# Side-chain substitutions in a minibinder against staphylococcal complement inhibitor

An arginine projects from a helix of staphylococcal complement inhibitor, a *Staphylococcus aureus* protein, and side chains from the starting minibinder's second and third helices gather around it. All structures and outcomes here are computed predictions, not laboratory measurements.

Target sequence: STSLPTSNEYQNEKLANELKSLLDELNVNELATGSLNTYYKRTIKISGQKAMYALKSKDFKKMSEAKYQLQKIYNEIDEALKSKY

Starting binder: SLSKKDKKKIEKEIKKFKKDIEKYKNLLVKEYKKNGSIKKKLDKIQEKVLKRQDKSYEVIMKIAGYSDEGWDFLQQIYSLIDKFDKLGKALNN

Computed backbone of the complex, before any changes:
Amino acid sequence: STSLPTSNEYQNEKLANELKSLLDELNVNELATGSLNTYYKRTIKISGQKAMYALKSKDFKKMSEAKYQLQKIYNEIDEALKSKY
Amino acid sequence: SLSKKDKKKIEKEIKKFKKDIEKYKNLLVKEYKKNGSIKKKLDKIQEKVLKRQDKSYEVIMKIAGYSDEGWDFLQQIYSLIDKFDKLGKALNN
Repeated sequence: STSLPTSNEYQNEKLANELKSLLDELNVNELATGSLNTYYKRTIKISGQKAMYALKSKDFKKMSEAKYQLQKIYNEIDEALKSKY
Repeated sequence: SLSKKDKKKIEKEIKKFKKDIEKYKNLLVKEYKKNGSIKKKLDKIQEKVLKRQDKSYEVIMKIAGYSDEGWDFLQQIYSLIDKFDKLGKALNN
């Protein structure tokens, strides 16, 4: 049990990598809110802050919730931009 | 862990945030009572919330960083923002 990660460790690492990937998109999505009302700009900033904290904590539940929240606001921004045009 | 002095600095900032967020909630209610709609003022008040949120985040992050205590303090700020957003949605219905 000391030479290979446990199943939980694999799941935690996979989730951390997925969250890192979403965080790589944070700047582009923040810039996209420039044409939307301030609610979107504020909400994506909070979601990014939560994601950074969750990633640093390596807590599975925190990272899972942060991933969900970040994906949700990215989708809401995309939908808002589509309905604007 | 955070010193007693550092915890008091953060608690003071959260207390000020609570006062300010209540002021912003009251501005929404006042606008609704006056005009039957908050649409004209909502975005400007959202900007005030954004700037106030940024200040509180900066204070907590500078003192507590990515610690569990920092997370707990930030959750208090975010909870109050959630309540502000619920009010905004209710009045903007």

That arginine is target R42. Residues belong to the binder unless marked as the target's. Each step is compared with the template, the best design so far.

## 1. I81W

I81, in helix 3, rests against target I46. According to the structural model, I81W greatly decreases binding. The tryptophan lies against target R42 instead, and V49 loses touch with that arginine. The large ring probably does not fit the space that isoleucine fills.

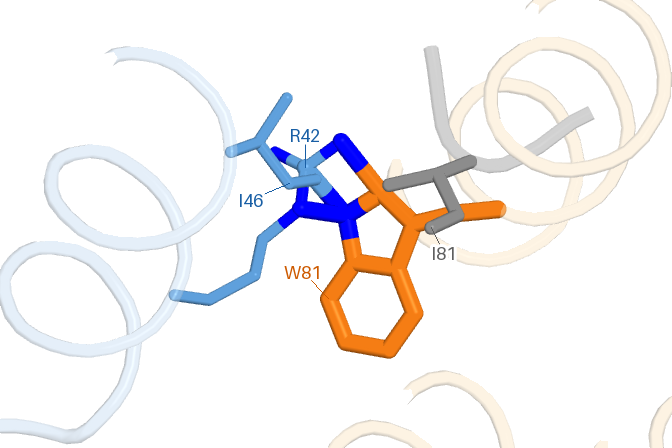
I81W with target R42 and I46; the old side chain is gray, the new one orange and target residues blue. In every panel, a dashed line is a polar contact in that particular model; the text counts only contacts that most of the models share.

## 2. Q46D

Q46, in helix 2, touches target T38 and Y39. When Q46D is applied, the predicted binding strengthens. The aspartate stays against target T38 and forms a salt bridge with target R42, a charge pairing that likely explains the gain. Q46D enters the template.

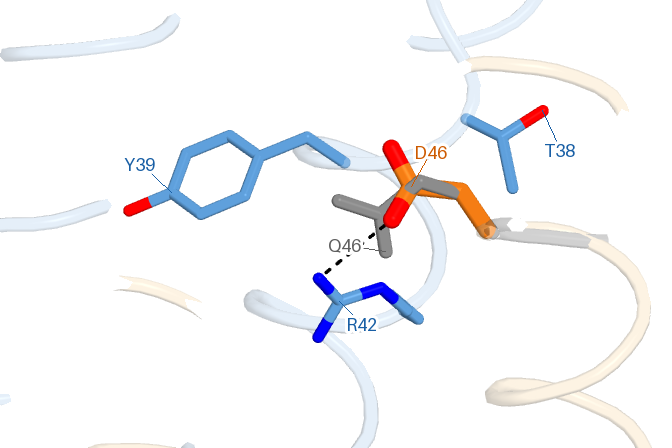
Q46D with target T38, Y39 and R42.

## 3. V49Q

V49, in helix 2, lies against target R42. Versus the template, the V49Q variant is predicted to be the weaker binder. Glutamine hydrogen-bonds to the arginine, but D43 and E47 lose their hold on target T38. The longer polar side chain may push this stretch of helix out of place.

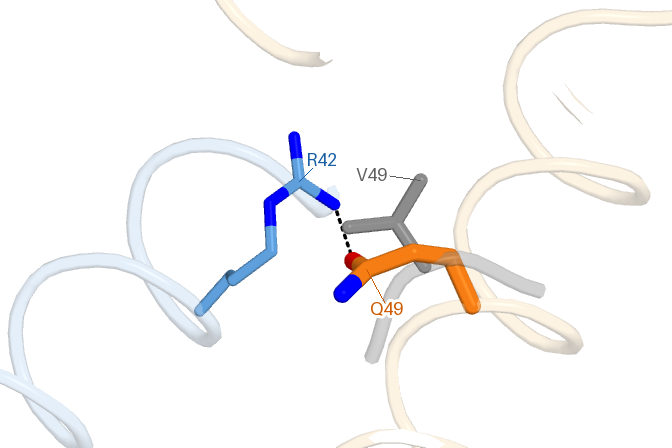
V49Q with target R42.

## 4. L50Y

L50, in helix 2, touches target K41 and R42. Modelled binding after L50Y is weaker. The tyrosine meets target T38, R42 and K45, while E47 leaves target T38. A bulky ring may crowd its neighbours without complementing the positive charge here.

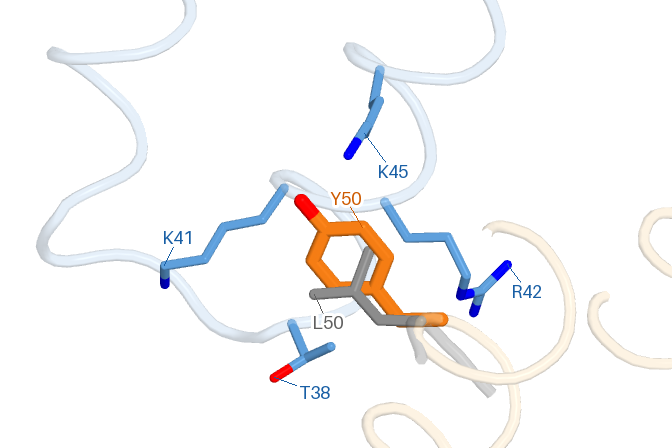
L50Y with target T38, K41, R42 and K45.

## 5. D46N

D46 touches target T38 and pairs with target R42. With D46N, the binder is expected to grip the target less well. Asparagine reaches the same residues, but a hydrogen bond replaces the salt bridge. Since the side chains are similar in size, charge is probably what matters.

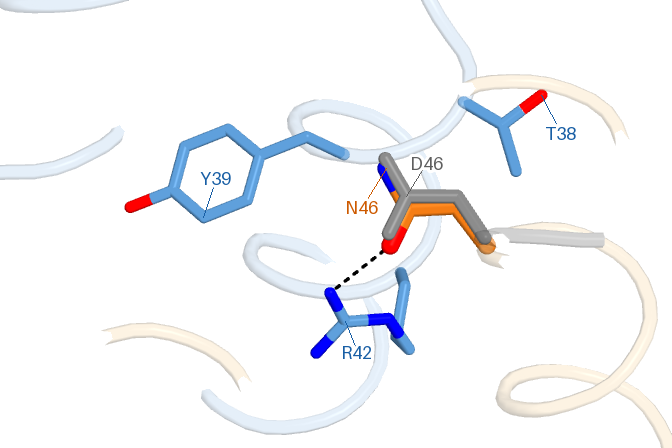
D46N with target T38, Y39 and R42.

## 6. D43S

D43, in helix 2, hydrogen-bonds to the backbone and side chain of target T38. According to the structural model, D43S sharply decreases binding. Serine makes no lasting contact, and V49 and L50 slip off target R42. It is probably too short to anchor this end of the helix.

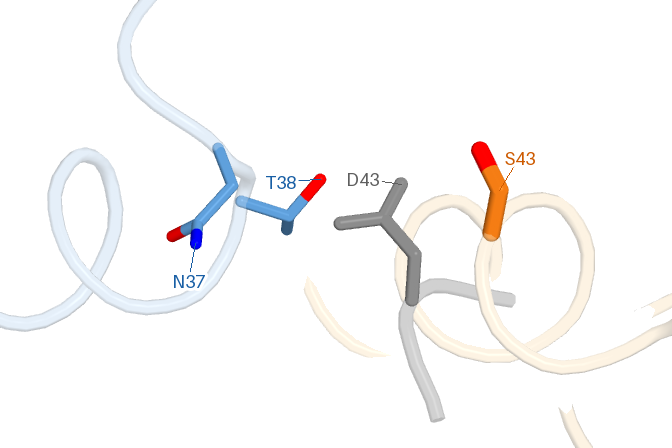
D43S with target N37 and T38.

## 7. Q53Y

Q53, in helix 2, touches target I46 and hydrogen-bonds to the backbone of target R42. When Q53Y is applied, binding is predicted to strengthen slightly. The tyrosine lies on target I46 and hydrogen-bonds to target Q49, while Y78 loses its own bond there. That trade may limit the gain. Q53Y joins the template.

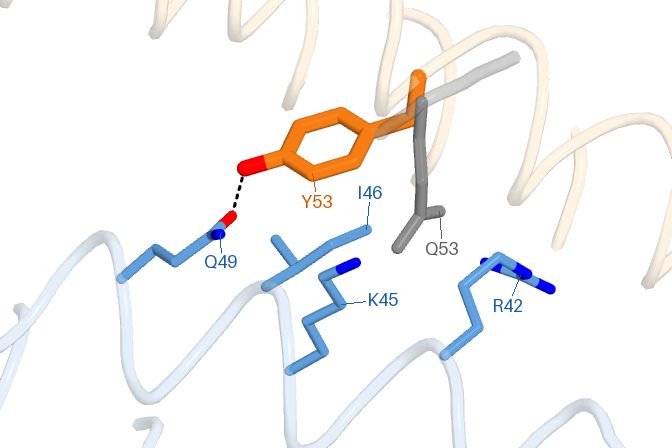
Q53Y with target R42, K45, I46 and Q49.

## 8. F84Y

F84, in helix 3, only grazes target R42. Versus the template, the F84Y variant is modelled as a slightly weaker binder. Tyrosine is just as peripheral, so its hydroxyl seems to offer the interface little. The contacts do not clearly explain the small loss.

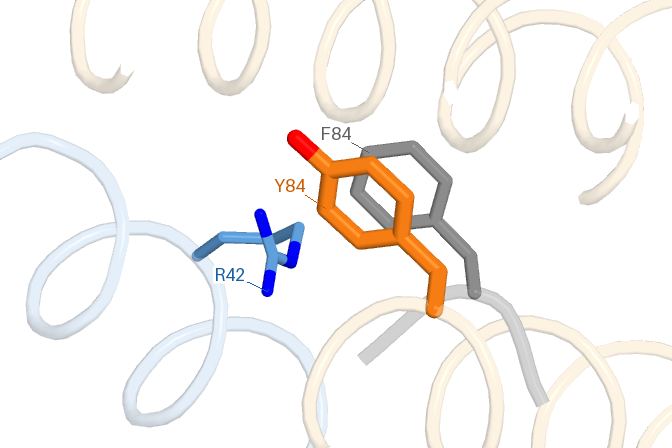
F84Y with target R42.

## 9. Y66E

Y66, in the loop between helices 2 and 3, rests on target Y53 and K56. Computed binding after Y66E is weaker. Glutamate keeps contact with the lysine but not the tyrosine, which suggests that aromatic packing is useful here.

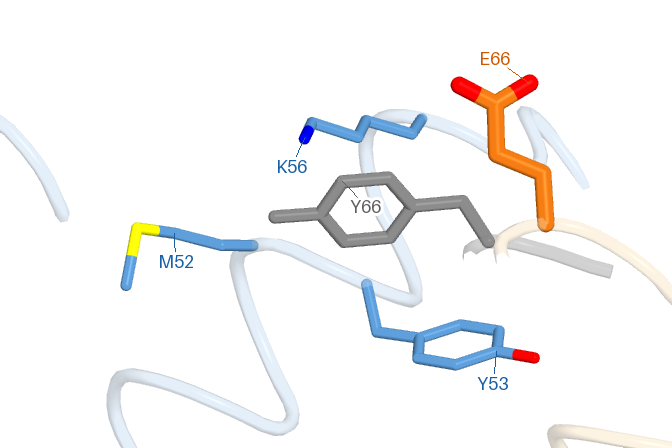
Y66E with target M52, Y53 and K56.

## 10. L50E + Q75Y

In the current template, L50 lies against target R42, and Q75, in helix 3, skims target K50 and E65. With L50E + Q75Y, the binder is predicted to grip the target better.

E50 stays against target R42 and adds salt bridges to target K41 and K45. Y75 rests on target E65 and hydrogen-bonds to it. An acid plausibly suits the basic patch, and tyrosine may close a gap, but this step cannot divide the credit. Both substitutions are carried forward.

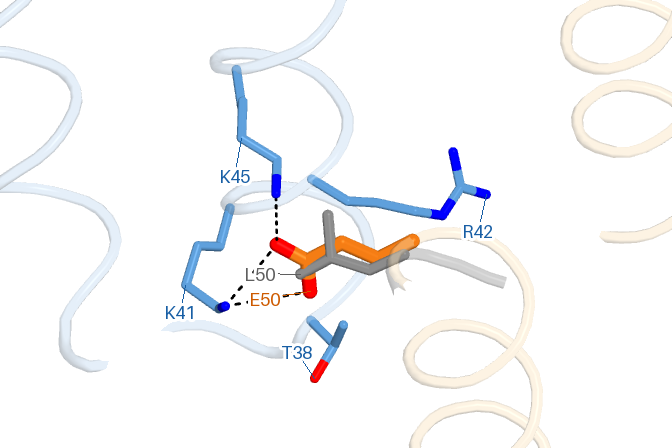
L50E with target T38, K41, R42 and K45.

## 11. D46N + Y53H

D46 touches target T38 and Y39 and pairs with target R42. Binder Y53 lies on target I46 and hydrogen-bonds to target Q49. According to the structural model, D46N + Y53H greatly decreases binding.

Histidine preserves the tyrosine's contacts, whereas asparagine leaves target Y39 and again swaps the salt bridge for a hydrogen bond. The lost charge likely contributes, as in step 5, but histidine's share is unknown.

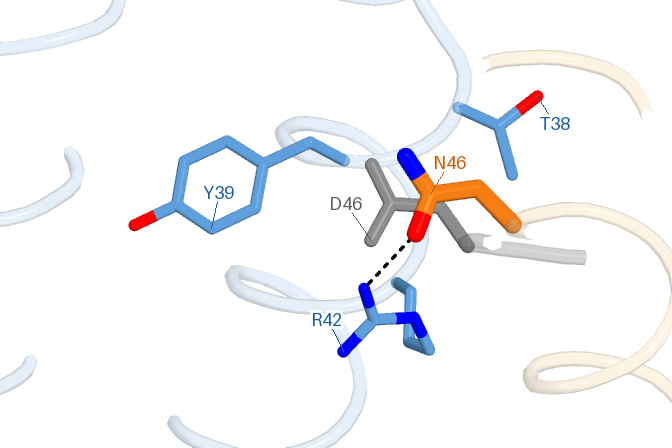
D46N with target T38, Y39 and R42.

## 12. Y66D

The loop's Y66 sits against target Y53 and K56. When Y66D is applied, binding is expected to weaken considerably. Aspartate touches both and even forms a salt bridge with the lysine, but the S67 backbone loses its hydrogen bond to target Y53. As with glutamate, a negative charge seems a poor exchange for the ring.

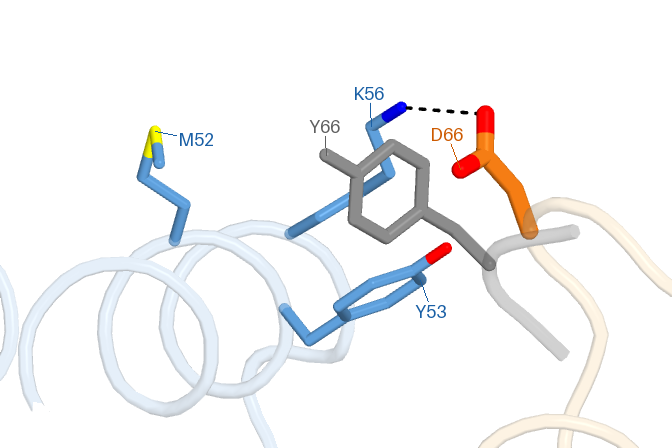
Y66D with target M52, Y53 and K56.

## 13. Y75Q

Y75 lies against target E65 and hydrogen-bonds to it. Versus the template, the Y75Q variant is predicted to be the weaker binder. The restored glutamine hardly reaches target K50 or E65. Because E50 remains, this reversal isolates a benefit from Y75, probably owed to its longer reach.

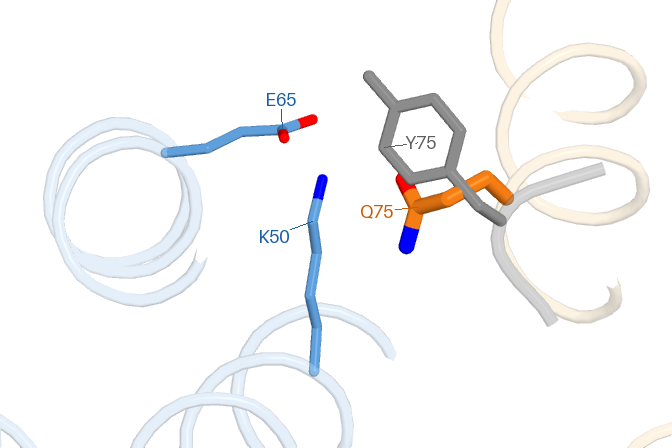
Y75Q with target K50 and E65.

## 14. K89R

K89, in helix 3, touches and hydrogen-bonds to target Y39, and pairs with target E76 near the like-charged target K72. Modelled binding after K89R is much weaker. Arginine finds no stable partner on the target, and D46 shifts its contacts with target T38 and Y39. The charge is unchanged, so lysine's smaller tip may simply fit better.

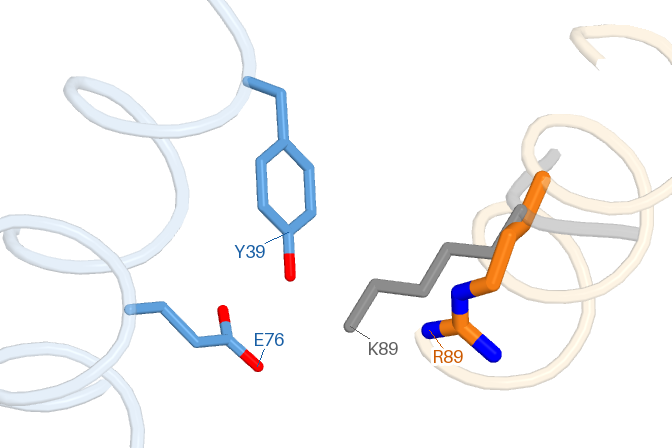
K89R with target Y39 and E76.

## 15. E47Q + Y66W

E47, in helix 2, touches target T38, and Y66 rests on target Y53 and K56. With E47Q + Y66W, the binder is expected to grip the target far less well.

Q47 still meets target T38, but W66 keeps only target Y53, which M61 no longer touches. E50 also loses its salt bridge to target K41. Added bulk in the loop, the missing charge or both could be responsible.

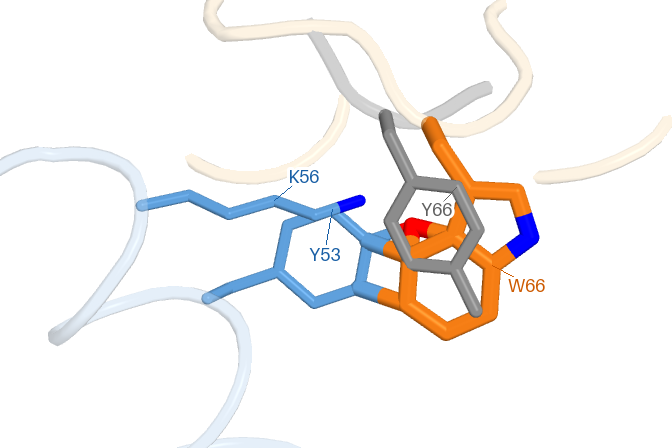
Y66W with target Y53 and K56, the old binder overlaid on the new pose.

## 16. E47K

E47 sits against target T38, one helical turn from E50. According to the structural model, E47K strongly decreases binding. Lysine keeps that contact, but the salt bridges from E50 to target K41 and from D68 to target K62 disappear. A positive charge beside the target's basic patch probably unsettles the wider interface.

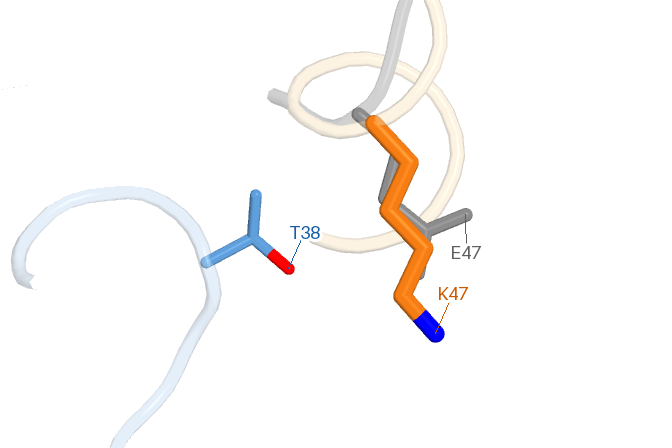
E47K with target T38.

## The resulting design

The best design is the template from step 10, carrying Q46D + L50E + Q53Y + Q75Y. It is predicted to bind far better than the starting binder, and its interface is modelled with confidence.

Final sequence: SLSKKDKKKIEKEIKKFKKDIEKYKNLLVKEYKKNGSIKKKLDKIDEKVEKRYDKSYEVIMKIAGYSDEGWDFLYQIYSLIDKFDKLGKALNN

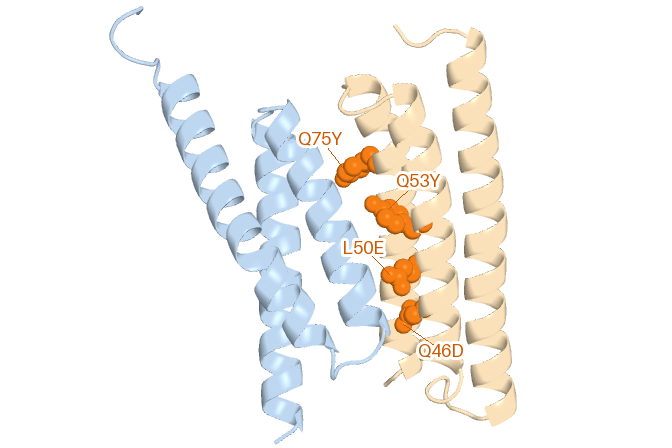
The final complex, with the target pale blue, the binder pale orange and side chains that differ from the start as orange spheres.

## What this target wants from a binder

The predictions favor acids facing target K41, R42 and K45. D46 and D85 pair with the arginine, and E50 and D54 with the lysines. The evidence is clearest for D46, since E50 arrives with another substitution and D54 and D85 are never varied. Nearby, D43 anchors helix 2 to target T38, and position 47 does best as glutamate.

Elsewhere, the models favor compact hydrophobic side chains at 49 and 81, and tyrosines at 66 against target Y53, at 75 against target E65 and, slightly, at 53 against target I46. Position 89 prefers lysine, which links target Y39 and E76.

The predictions argue against serine at 43, a neutral amide at 46, positive charge at 47, glutamine at 49, bulky rings at 50 or 81, acids at 66 and arginine at 89. A new hydrogen bond or salt bridge can accompany weaker predicted binding, so each should be weighed against the contacts lost around it.